# Fitting an antibody to a Clostridium polyketide cyclase

The binder covers a surface of Clostridium polyketide cyclase where loops meet a helical stretch. Aspartates and glutamates lie there beside a nonpolar patch of methionine, proline and phenylalanine. The binder is an antibody Fv with chains VH and VL, each numbered sequentially. All structures and binding effects described here are computed, not measured.

Target sequence: MELTFKLEVNAPKEVIWPYYTDLKKRHIWEEDLENITFNGELKTGTTGTMKLEGMPEMSFTLTNIVPNASYWDRTDVPGMGSIYFRHDILQEDGRTYIKHTVILDKEKPSEDDLNFLCGVFSDVPKSVMIIKKEVER

Starting design: VH: QVQLLESGGGLVQPGGSLRLSCAASGFRFRKKAMSWVRQAPGKGLEWVSGITAIPIKPYYADSVKGRFTISRDNSKNTLYLQMNSLRAEDTAVYYCARDESAIGLTPELQYWGQGTLVTVSS VL: QSVLTQPPSASGTPGQRVTISCSGSSSNIGGNYVSWYQQLPGTAPKLLIYKNNERPSGVPDRFSGSKSGTSASLAISGLQSEDEADYYCSAADDSLDALVFGGGTKLTVL

Predicted starting complex, target first:
């Protein structure tokens, strides 16, 4: 089960990318981020912990880090299992896009699982629009 | 700056209905579970109902199940309690309270409104 | 008929230490966090203690909480006249799918 939001952004990928890797810039669009700790460098395979507003502390693994292209993680949510977050900067026909995706990989998701994923996704369109506003100023 | 403001209380006959509202401001309403807690005159606190934020899921005390409906409108930052089939024992001050969790109901109710009085009297 | 049992009253003199008990079961206090609330006359309740023993910002450290088994305790050291209030414990109850409150304790400061 996945939900995605994709939006054209009139800025170079190199200007967009720090919004995922620089914590001061990340806090601009990820308003509920209270704390995040990485167990090493920002690269594929690095683990860490994070605290989001209203959530218990959660463990995550960076599943794909490609500079100026992809920031993906798998985050373990107590009682709900793993949620996959994908943040992509795409180049298509000379145009730049940001795509944020949330994924629940569960064989038989319940109505509660759907409602949970919708709740997690509810910030995503606003977050992408904040990044767009910041990089196009 | 966190504010919770209840409204919709009043005098109603037994068997009647009221809808309480709680207007929230100064925080991200969609990230917090919310509860209704009531207090009859001269009595203690009684938890009535709560609703989680992620997912949106309602919970009820046995004393109100089937009669009361809790809901939330995250676009309006407003919590509601629809009270039907009211009884004399429902007479109380009704508080809305902010839970610090989004995903479950906890007794960590950090912010409370001033309450709204509901009187059920023949 | 509160799910959590508190003494209906307690008293002390200024400067003393007072404790207020809260007794529950395995379905509530035994498996879940306890909070404590202070309620001054004519006001909404105020959170004093959460997660058994944590204090919100602005609550003096003379208020402390503890939990053992299915019981919890609020301690007030250095008792002051402004501590005269009603005090409530609260926890989630897994069998009721609900939050529950104690019946309250009226604290008198002599």
């Amino acid at each position: 089960m996945e939900l995605t939001f994709k939006l054209e952004v009139n800025a170079p990928k190199e200007v967009i990318w720090p919004y995922y890797t620089d914590l001061k810039k990340r806090h601009i669009w990820e308003e509920d981020l209270e704390n995040i700790t990485f167990n090493g460098e920002l690269k594929t395979g690095t683990t860490g912990t994070m605290k989001l507003e209203g959530m218990p502390e959660m463990s995550f693994t960076l599943t794909n880090i490609v500079p100026n292209a992809s920031y993906w993680d798998r985050t373990d949510v107590p009682g709900m299992g793993s949620i996959y977050f994908r943040h992509d900067i795409l180049q298509e026909d000379g145009r730049t896009y940001i795509k944020h995706t949330v994924i629940l990989d569960k064989e038989k998701p319940s109505e509660d699982d759907l409602n949970f994923l919708c709740g997690v996704f509810s910030d995503v369109p606003k977050s992408v629009m904040i990044i767009k506003k910041e990089v196009e100023r | 700056q966190v504010q919770l403001l209840e409204s919709g209380g009043g005098l109603v006959q037994p068997g009647g209905s009221l809808r309480l509202s709680c207007a929230a401001s100064g925080f991200r309403f969609r990230k917090k579970a919310m509860s209704w807690v009531r207090q009859a005159p001269g009595k203690g606190l009684e938890w009535v109902s709560g609703i989680t934020a992620i997912p949106i899921k309602p919970y009820y005390a046995d004393s109100v199940k089937g009669r009361f409906t809790i809901s939330r409108d995250n676009s309006k930052n407003t919590l509601y309690l629809q009270m039907n089939s009211l009884r004399a024992e429902d007479t109380a001050v009704y508080y809305c309270a902010r839970d610090e969790s989004a995903i479950g109901l906890t007794p960590e109710l950090q912010y409370w409104g001033q309450g709204t009085l509901v009187t059920v009297s023949s | 008929q509160s799910v959590l049992t508190q003494p209906p009253s307690a008293s002390g003199t200024p400067g003393q230490r007072v404790t207020i008990s809260c007794s529950g079961s395995s379905s509530n206090i035994g498996g879940n966090y306890v909070s404590w609330y202070q309620q001054l006359p004519g006001t909404a309740p105020k959170l004093l203690i959460y997660k058994n023993n944590e204090r919100p910002s602005g609550v003096p450290d003379r208020f402390s909480g503890s939990k053992s088994g299915t019981s919890a305790s609020l301690a007030i050291s250095g008792l002051q006249s402004e501590d005269e209030a009603d005090y409530y414990c609260s926890a989630a109850d897994d069998s009721l799918d609900a939050l529950v409150f104690g019946g309250g304790t009226k604290l008198t400061v002599l």

Initially, VH Arg28, Arg30, Lys31 and Lys32 in CDR-H1 face the target's acidic residues. CDR-H2 lies against the helix around target Phe116, and CDR-H3 meets the target loop from Gly54 to Pro56. Each design is made from the running best and compared with it.

## 1. VH K31V and K32H

Together, VH K31V and K32H are predicted to diminish binding sharply. VH Lys31 originally forms salt bridges with target Asp32 and Asp123, while VH Lys32 rests against target Glu53. The variant cannot be placed reliably, plausibly because it loses positive charge facing an acidic surface.

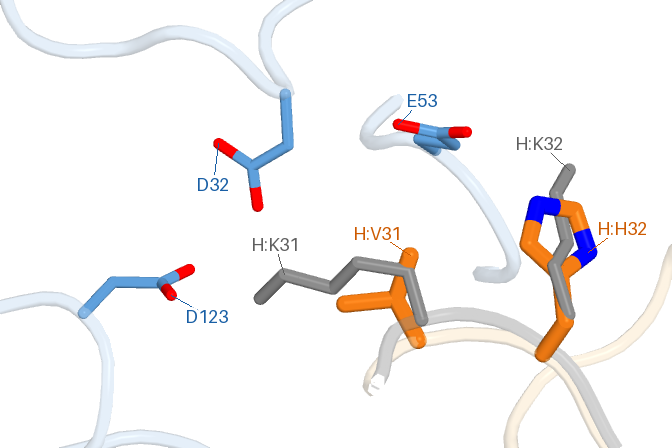
VH K31V and K32H, overlaid on the earlier pose, with old side chains gray, new ones orange and target Asp32, Glu53 and Asp123 blue. Each close-up shows one of several predicted models, with close polar atoms joined by dashes; the description keeps to bonds found in a majority of the models.

## 2. VH R28S and S101N

VH R28S with S101N is also predicted to diminish binding greatly, leaving no dependable pose. VH Arg28 hydrogen-bonds to the backbone of target Glu31 and pairs with target Glu53, and serine lacks its reach and charge. VH Ser101 only grazes target Gly54, but its mutation may contribute.

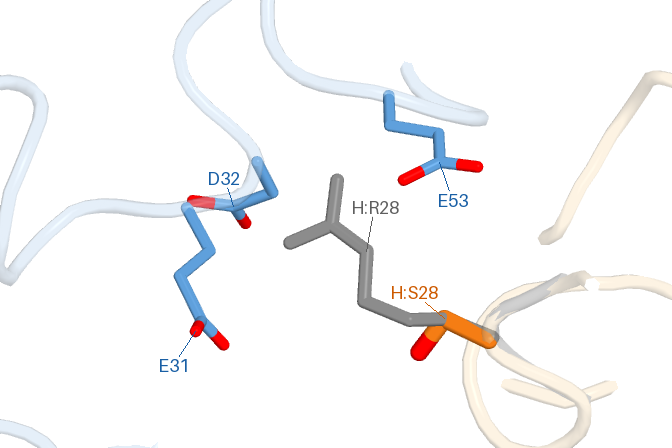
VH R28S, overlaid on the earlier pose, beside target Glu31, Asp32 and Glu53.

## 3. VH K32Y and I54L

Combining VH K32Y and I54L is predicted to boost binding. VH Tyr32 keeps lysine's contact with target Glu53 and adds a hydrogen bond to it. VH Leu54, like isoleucine, lies against target Phe116 and Gly119, and here also reaches Val120. Either improved fit could explain the gain, and this design becomes the running best.

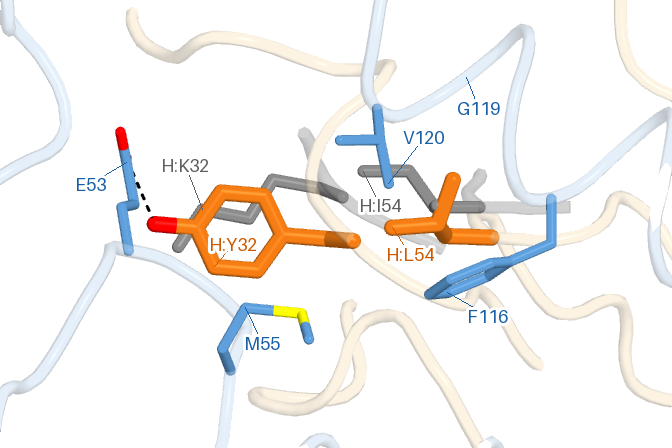
VH K32Y and I54L with target Glu53, Phe116, Gly119 and Val120.

## 4. VH K31R and I56P

With VH K31R and I56P, binding is predicted to diminish. Arginine preserves lysine's salt bridges to target Asp32 and Asp123, and VH Arg30 gains a hydrogen bond to target Ser122. VH position 56 makes no lasting target contact before or after. These contacts do not explain the loss.

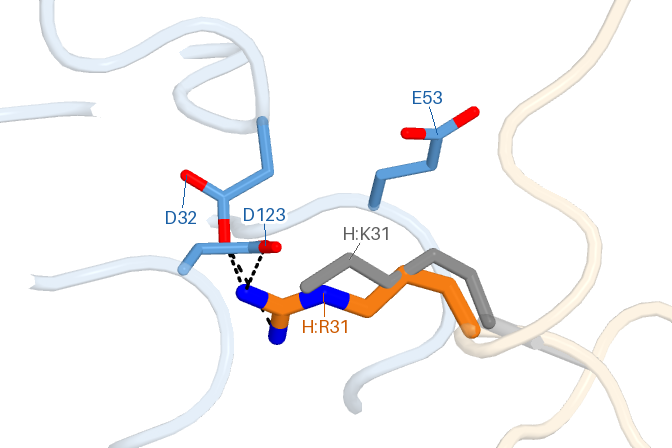
VH K31R near target Asp32, Glu53 and Asp123.

## 5. VH R30K and K31R

The swap of VH R30K and K31R is predicted to diminish binding. Both positions keep their salt bridges to target Asp123, position 31 still pairs with target Asp32, and VH Arg28 now reaches Asp123 too. Since design 4 shares K31R, arginine's broader tip may suit this spot less well, although neither design isolates it.

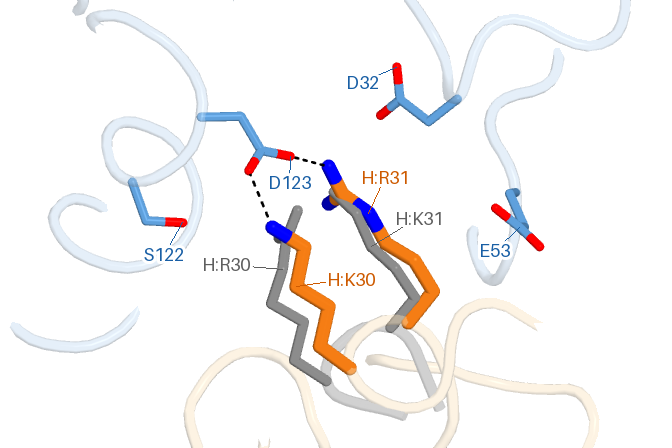
VH R30K and K31R with target Asp32, Glu53, Ser122 and Asp123.

## 6. VH R30K and G104E

Paired with VH G104E, VH R30K is predicted to boost binding. Lysine retains arginine's salt bridge to target Asp123, and neither glycine nor glutamate at VH position 104 touches the target consistently. The contacts leave the gain unexplained. Both mutations join the running best.

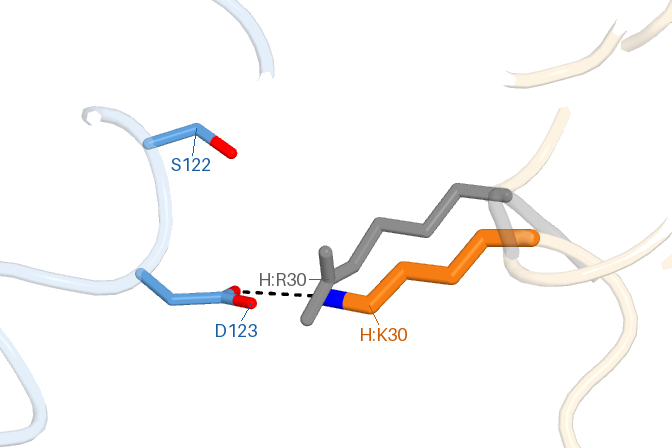
VH R30K beside target Ser122 and Asp123.

## 7. VH K30R and VL Y33D

VH K30R with VL Y33D is predicted to leave binding about the same. The salt bridge to target Asp123 persists, VL position 33 still has no steady target contact, and VH Leu54 picks up target Met55. Either basic residue thus seems acceptable at VH position 30. The running best keeps lysine.

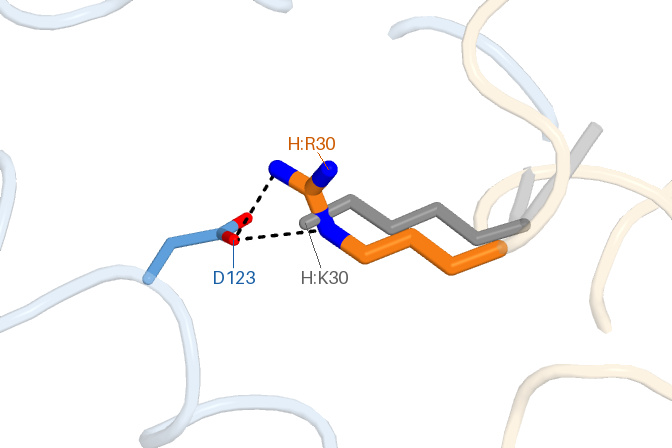
VH K30R facing target Asp123.

## 8. VH Y32W and A102T

Introducing VH Y32W and A102T is predicted to diminish binding. Threonine keeps alanine's backbone hydrogen bond with target Gly54, bonds further to that backbone and touches target Met55. Tryptophan, however, loses tyrosine's hydrogen bond to target Glu53, and VH Arg28 and Lys31 also let go of that glutamate. These losses probably outweigh the additions.

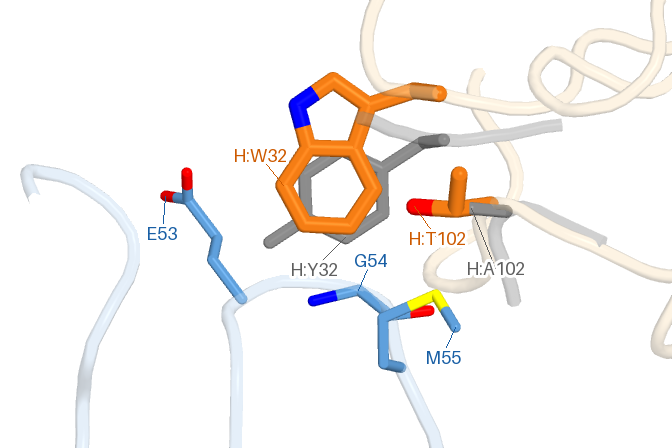
VH Y32W and A102T with target Glu53, Gly54 and Met55.

## 9. VH R28S and P55A

VH R28S plus P55A is predicted to diminish binding steeply, and no reliable complex emerges. Serine cannot replace the salt bridge from VH Arg28 to target Glu53. Alanine removes the proline ring that sits against target Asn115 and Phe116. Either loss could be responsible.

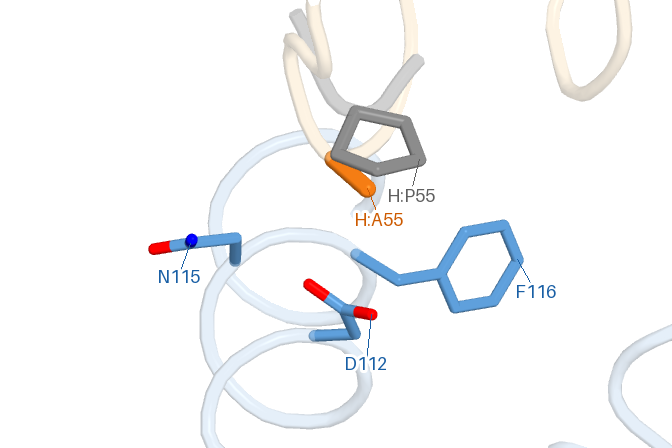
VH P55A near target Asp112, Asn115 and Phe116.

## 10. VH L54I and P55D

After VH L54I and P55D, predicted binding diminishes greatly. Both original residues contact target Phe116, but their replacements cannot be placed with confidence. Isoleucine fits in the starting design, so suspicion falls on aspartate, which would bring negative charge beside an aromatic ring and near target Asp112.

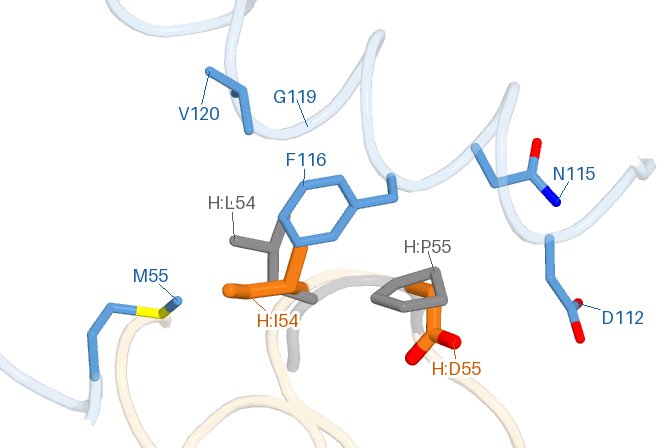
VH L54I and P55D, overlaid on the earlier pose, with target Asp112, Asn115, Phe116 and Gly119.

## 11. VH L54A and K57Q

The mutations VH L54A and K57Q are predicted to diminish binding severely, leaving the pose uncertain. Alanine offers much less surface than leucine to target Phe116 and Gly119, and neutral glutamine cannot reproduce lysine's salt bridge to target Asp112. CDR-H2 probably loses its hold on the helix.

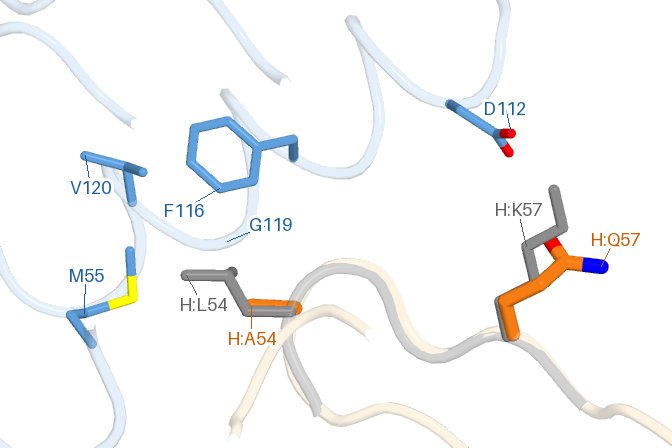
VH L54A and K57Q, overlaid on the earlier pose, with target Asp112, Phe116 and Gly119.

## 12. VH L54I and S101Q

VH L54I with S101Q is predicted to diminish binding sharply, with no trustworthy pose. Isoleucine changes the shape presented to target Phe116, though the starting design accommodates it. VH Ser101 merely brushes target Gly54, so the larger glutamine may instead disturb the shape of CDR-H3.

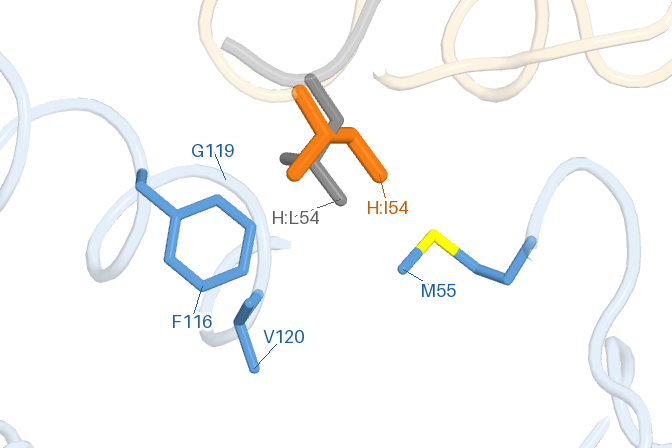
VH L54I beside target Met55, Phe116, Gly119 and Val120.

## 13. VH Y32W and I103T

When VH Y32W accompanies I103T, binding is predicted to diminish greatly. The new contacts cannot be established. Tryptophan lacks the hydroxyl that tyrosine offers target Glu53, and the smaller, polar threonine is probably a poorer partner than isoleucine for target Met55.

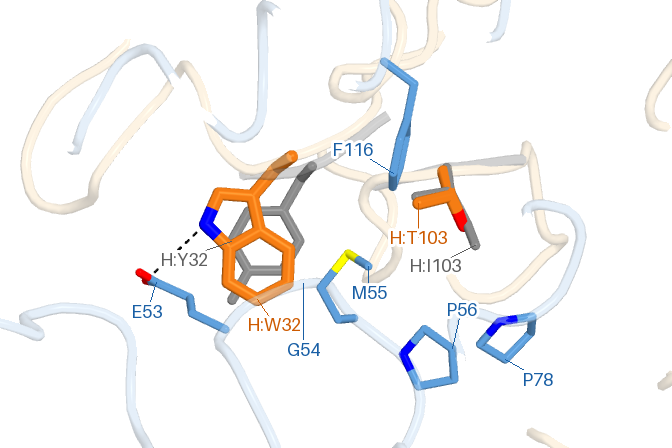
VH Y32W and I103T with target Glu53, Gly54, Met55 and Pro56.

## 14. VH Y32W and S101T

VH Y32W and S101T are predicted to diminish binding drastically. They alter the hydrogen-bond partner of target Glu53 and the light contact with target Gly54, and no convincing pose results. Tryptophan still allows a pose in design 8, which suggests that even threonine may fit poorly at VH position 101.

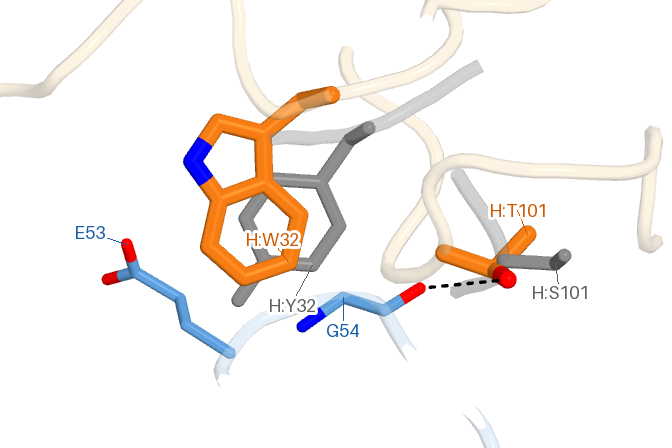
VH Y32W and S101T near target Glu53 and Gly54.

## 15. VH I56P and L105I

The pairing of VH I56P and L105I is predicted to boost binding. Neither position holds a steady target contact before or after, so any explanation is indirect. Proline might stiffen CDR-H2, or isoleucine might settle CDR-H3. I56P also appears in the unfavorable design 4, so it guarantees no gain. Both mutations enter the running best.

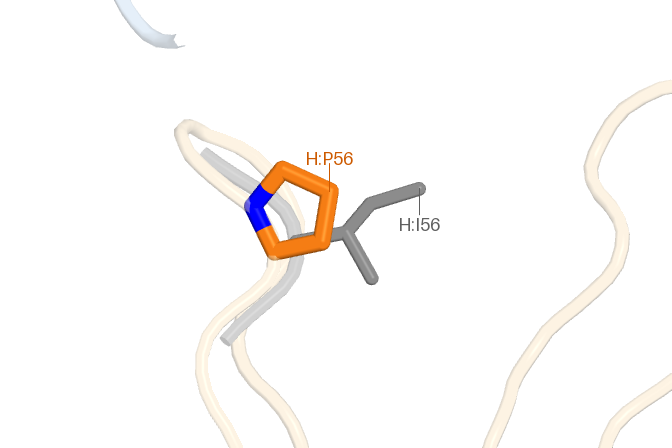
VH I56P, with no target residue near enough to draw.

## 16. VH Y32M and L54F

VH Y32M alongside L54F is predicted to diminish binding steeply, and the binder's placement becomes uncertain. Methionine cannot match tyrosine's hydrogen bond to target Glu53, while phenylalanine may be too bulky for leucine's place against target Phe116 and Gly119.

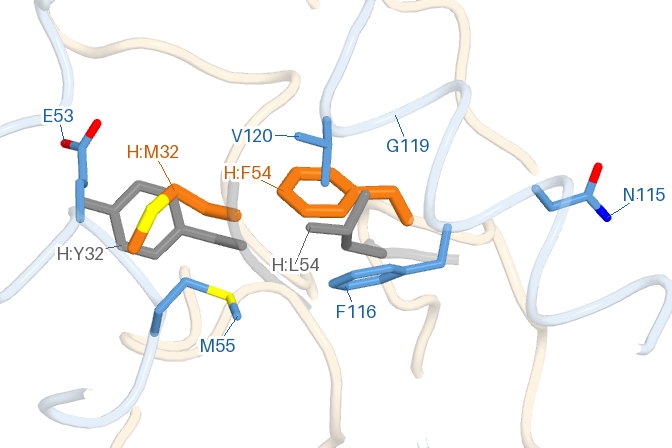
VH Y32M and L54F with target Glu53, Met55, Phe116 and Gly119.

## The resulting design

Design 15 is the overall best, carrying VH R30K, K32Y, I54L, I56P, G104E and L105I with VL unchanged. It is predicted to bind far better than the start, with moderate confidence in the modelled interface.

Final design: VH: QVQLLESGGGLVQPGGSLRLSCAASGFRFKKYAMSWVRQAPGKGLEWVSGITALPPKPYYADSVKGRFTISRDNSKNTLYLQMNSLRAEDTAVYYCARDESAIEITPELQYWGQGTLVTVSS VL: QSVLTQPPSASGTPGQRVTISCSGSSSNIGGNYVSWYQQLPGTAPKLLIYKNNERPSGVPDRFSGSKSGTSASLAISGLQSEDEADYYCSAADDSLDALVFGGGTKLTVL

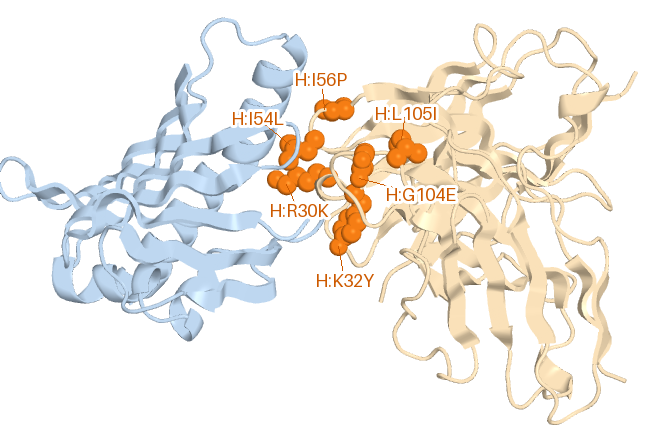
The whole final complex, with the target pale blue, the binder pale orange and side chains that differ from the start as orange spheres.

## What this target wants

The predictions favor a basic CDR-H1 against the target's acids: VH Arg28 for Glu53 and Asp123, lysine or arginine at VH position 30 for Asp123, and VH Lys31 for Asp32 and Asp123. VH Tyr32 adds a hydrogen bond to target Glu53.

Along the helix, they favor nonpolar VH Leu54 and Pro55 against target Phe116, with positive VH Lys57 beside target Asp112. In CDR-H3, small VH Ala102 bonds through its backbone to target Gly54, and hydrophobic VH Ile103 covers target Met55 and Pro56. VH Pro56, Glu104 and Ile105 accompany predicted gains without steady contact.

Because mutations come in pairs, individual lessons remain inferences. Still, the predictions argue against removing interface positive charges, replacing VH Tyr32, enlarging VH Ser101, making VH Leu54 much smaller or larger, or putting polar side chains against the nonpolar patch.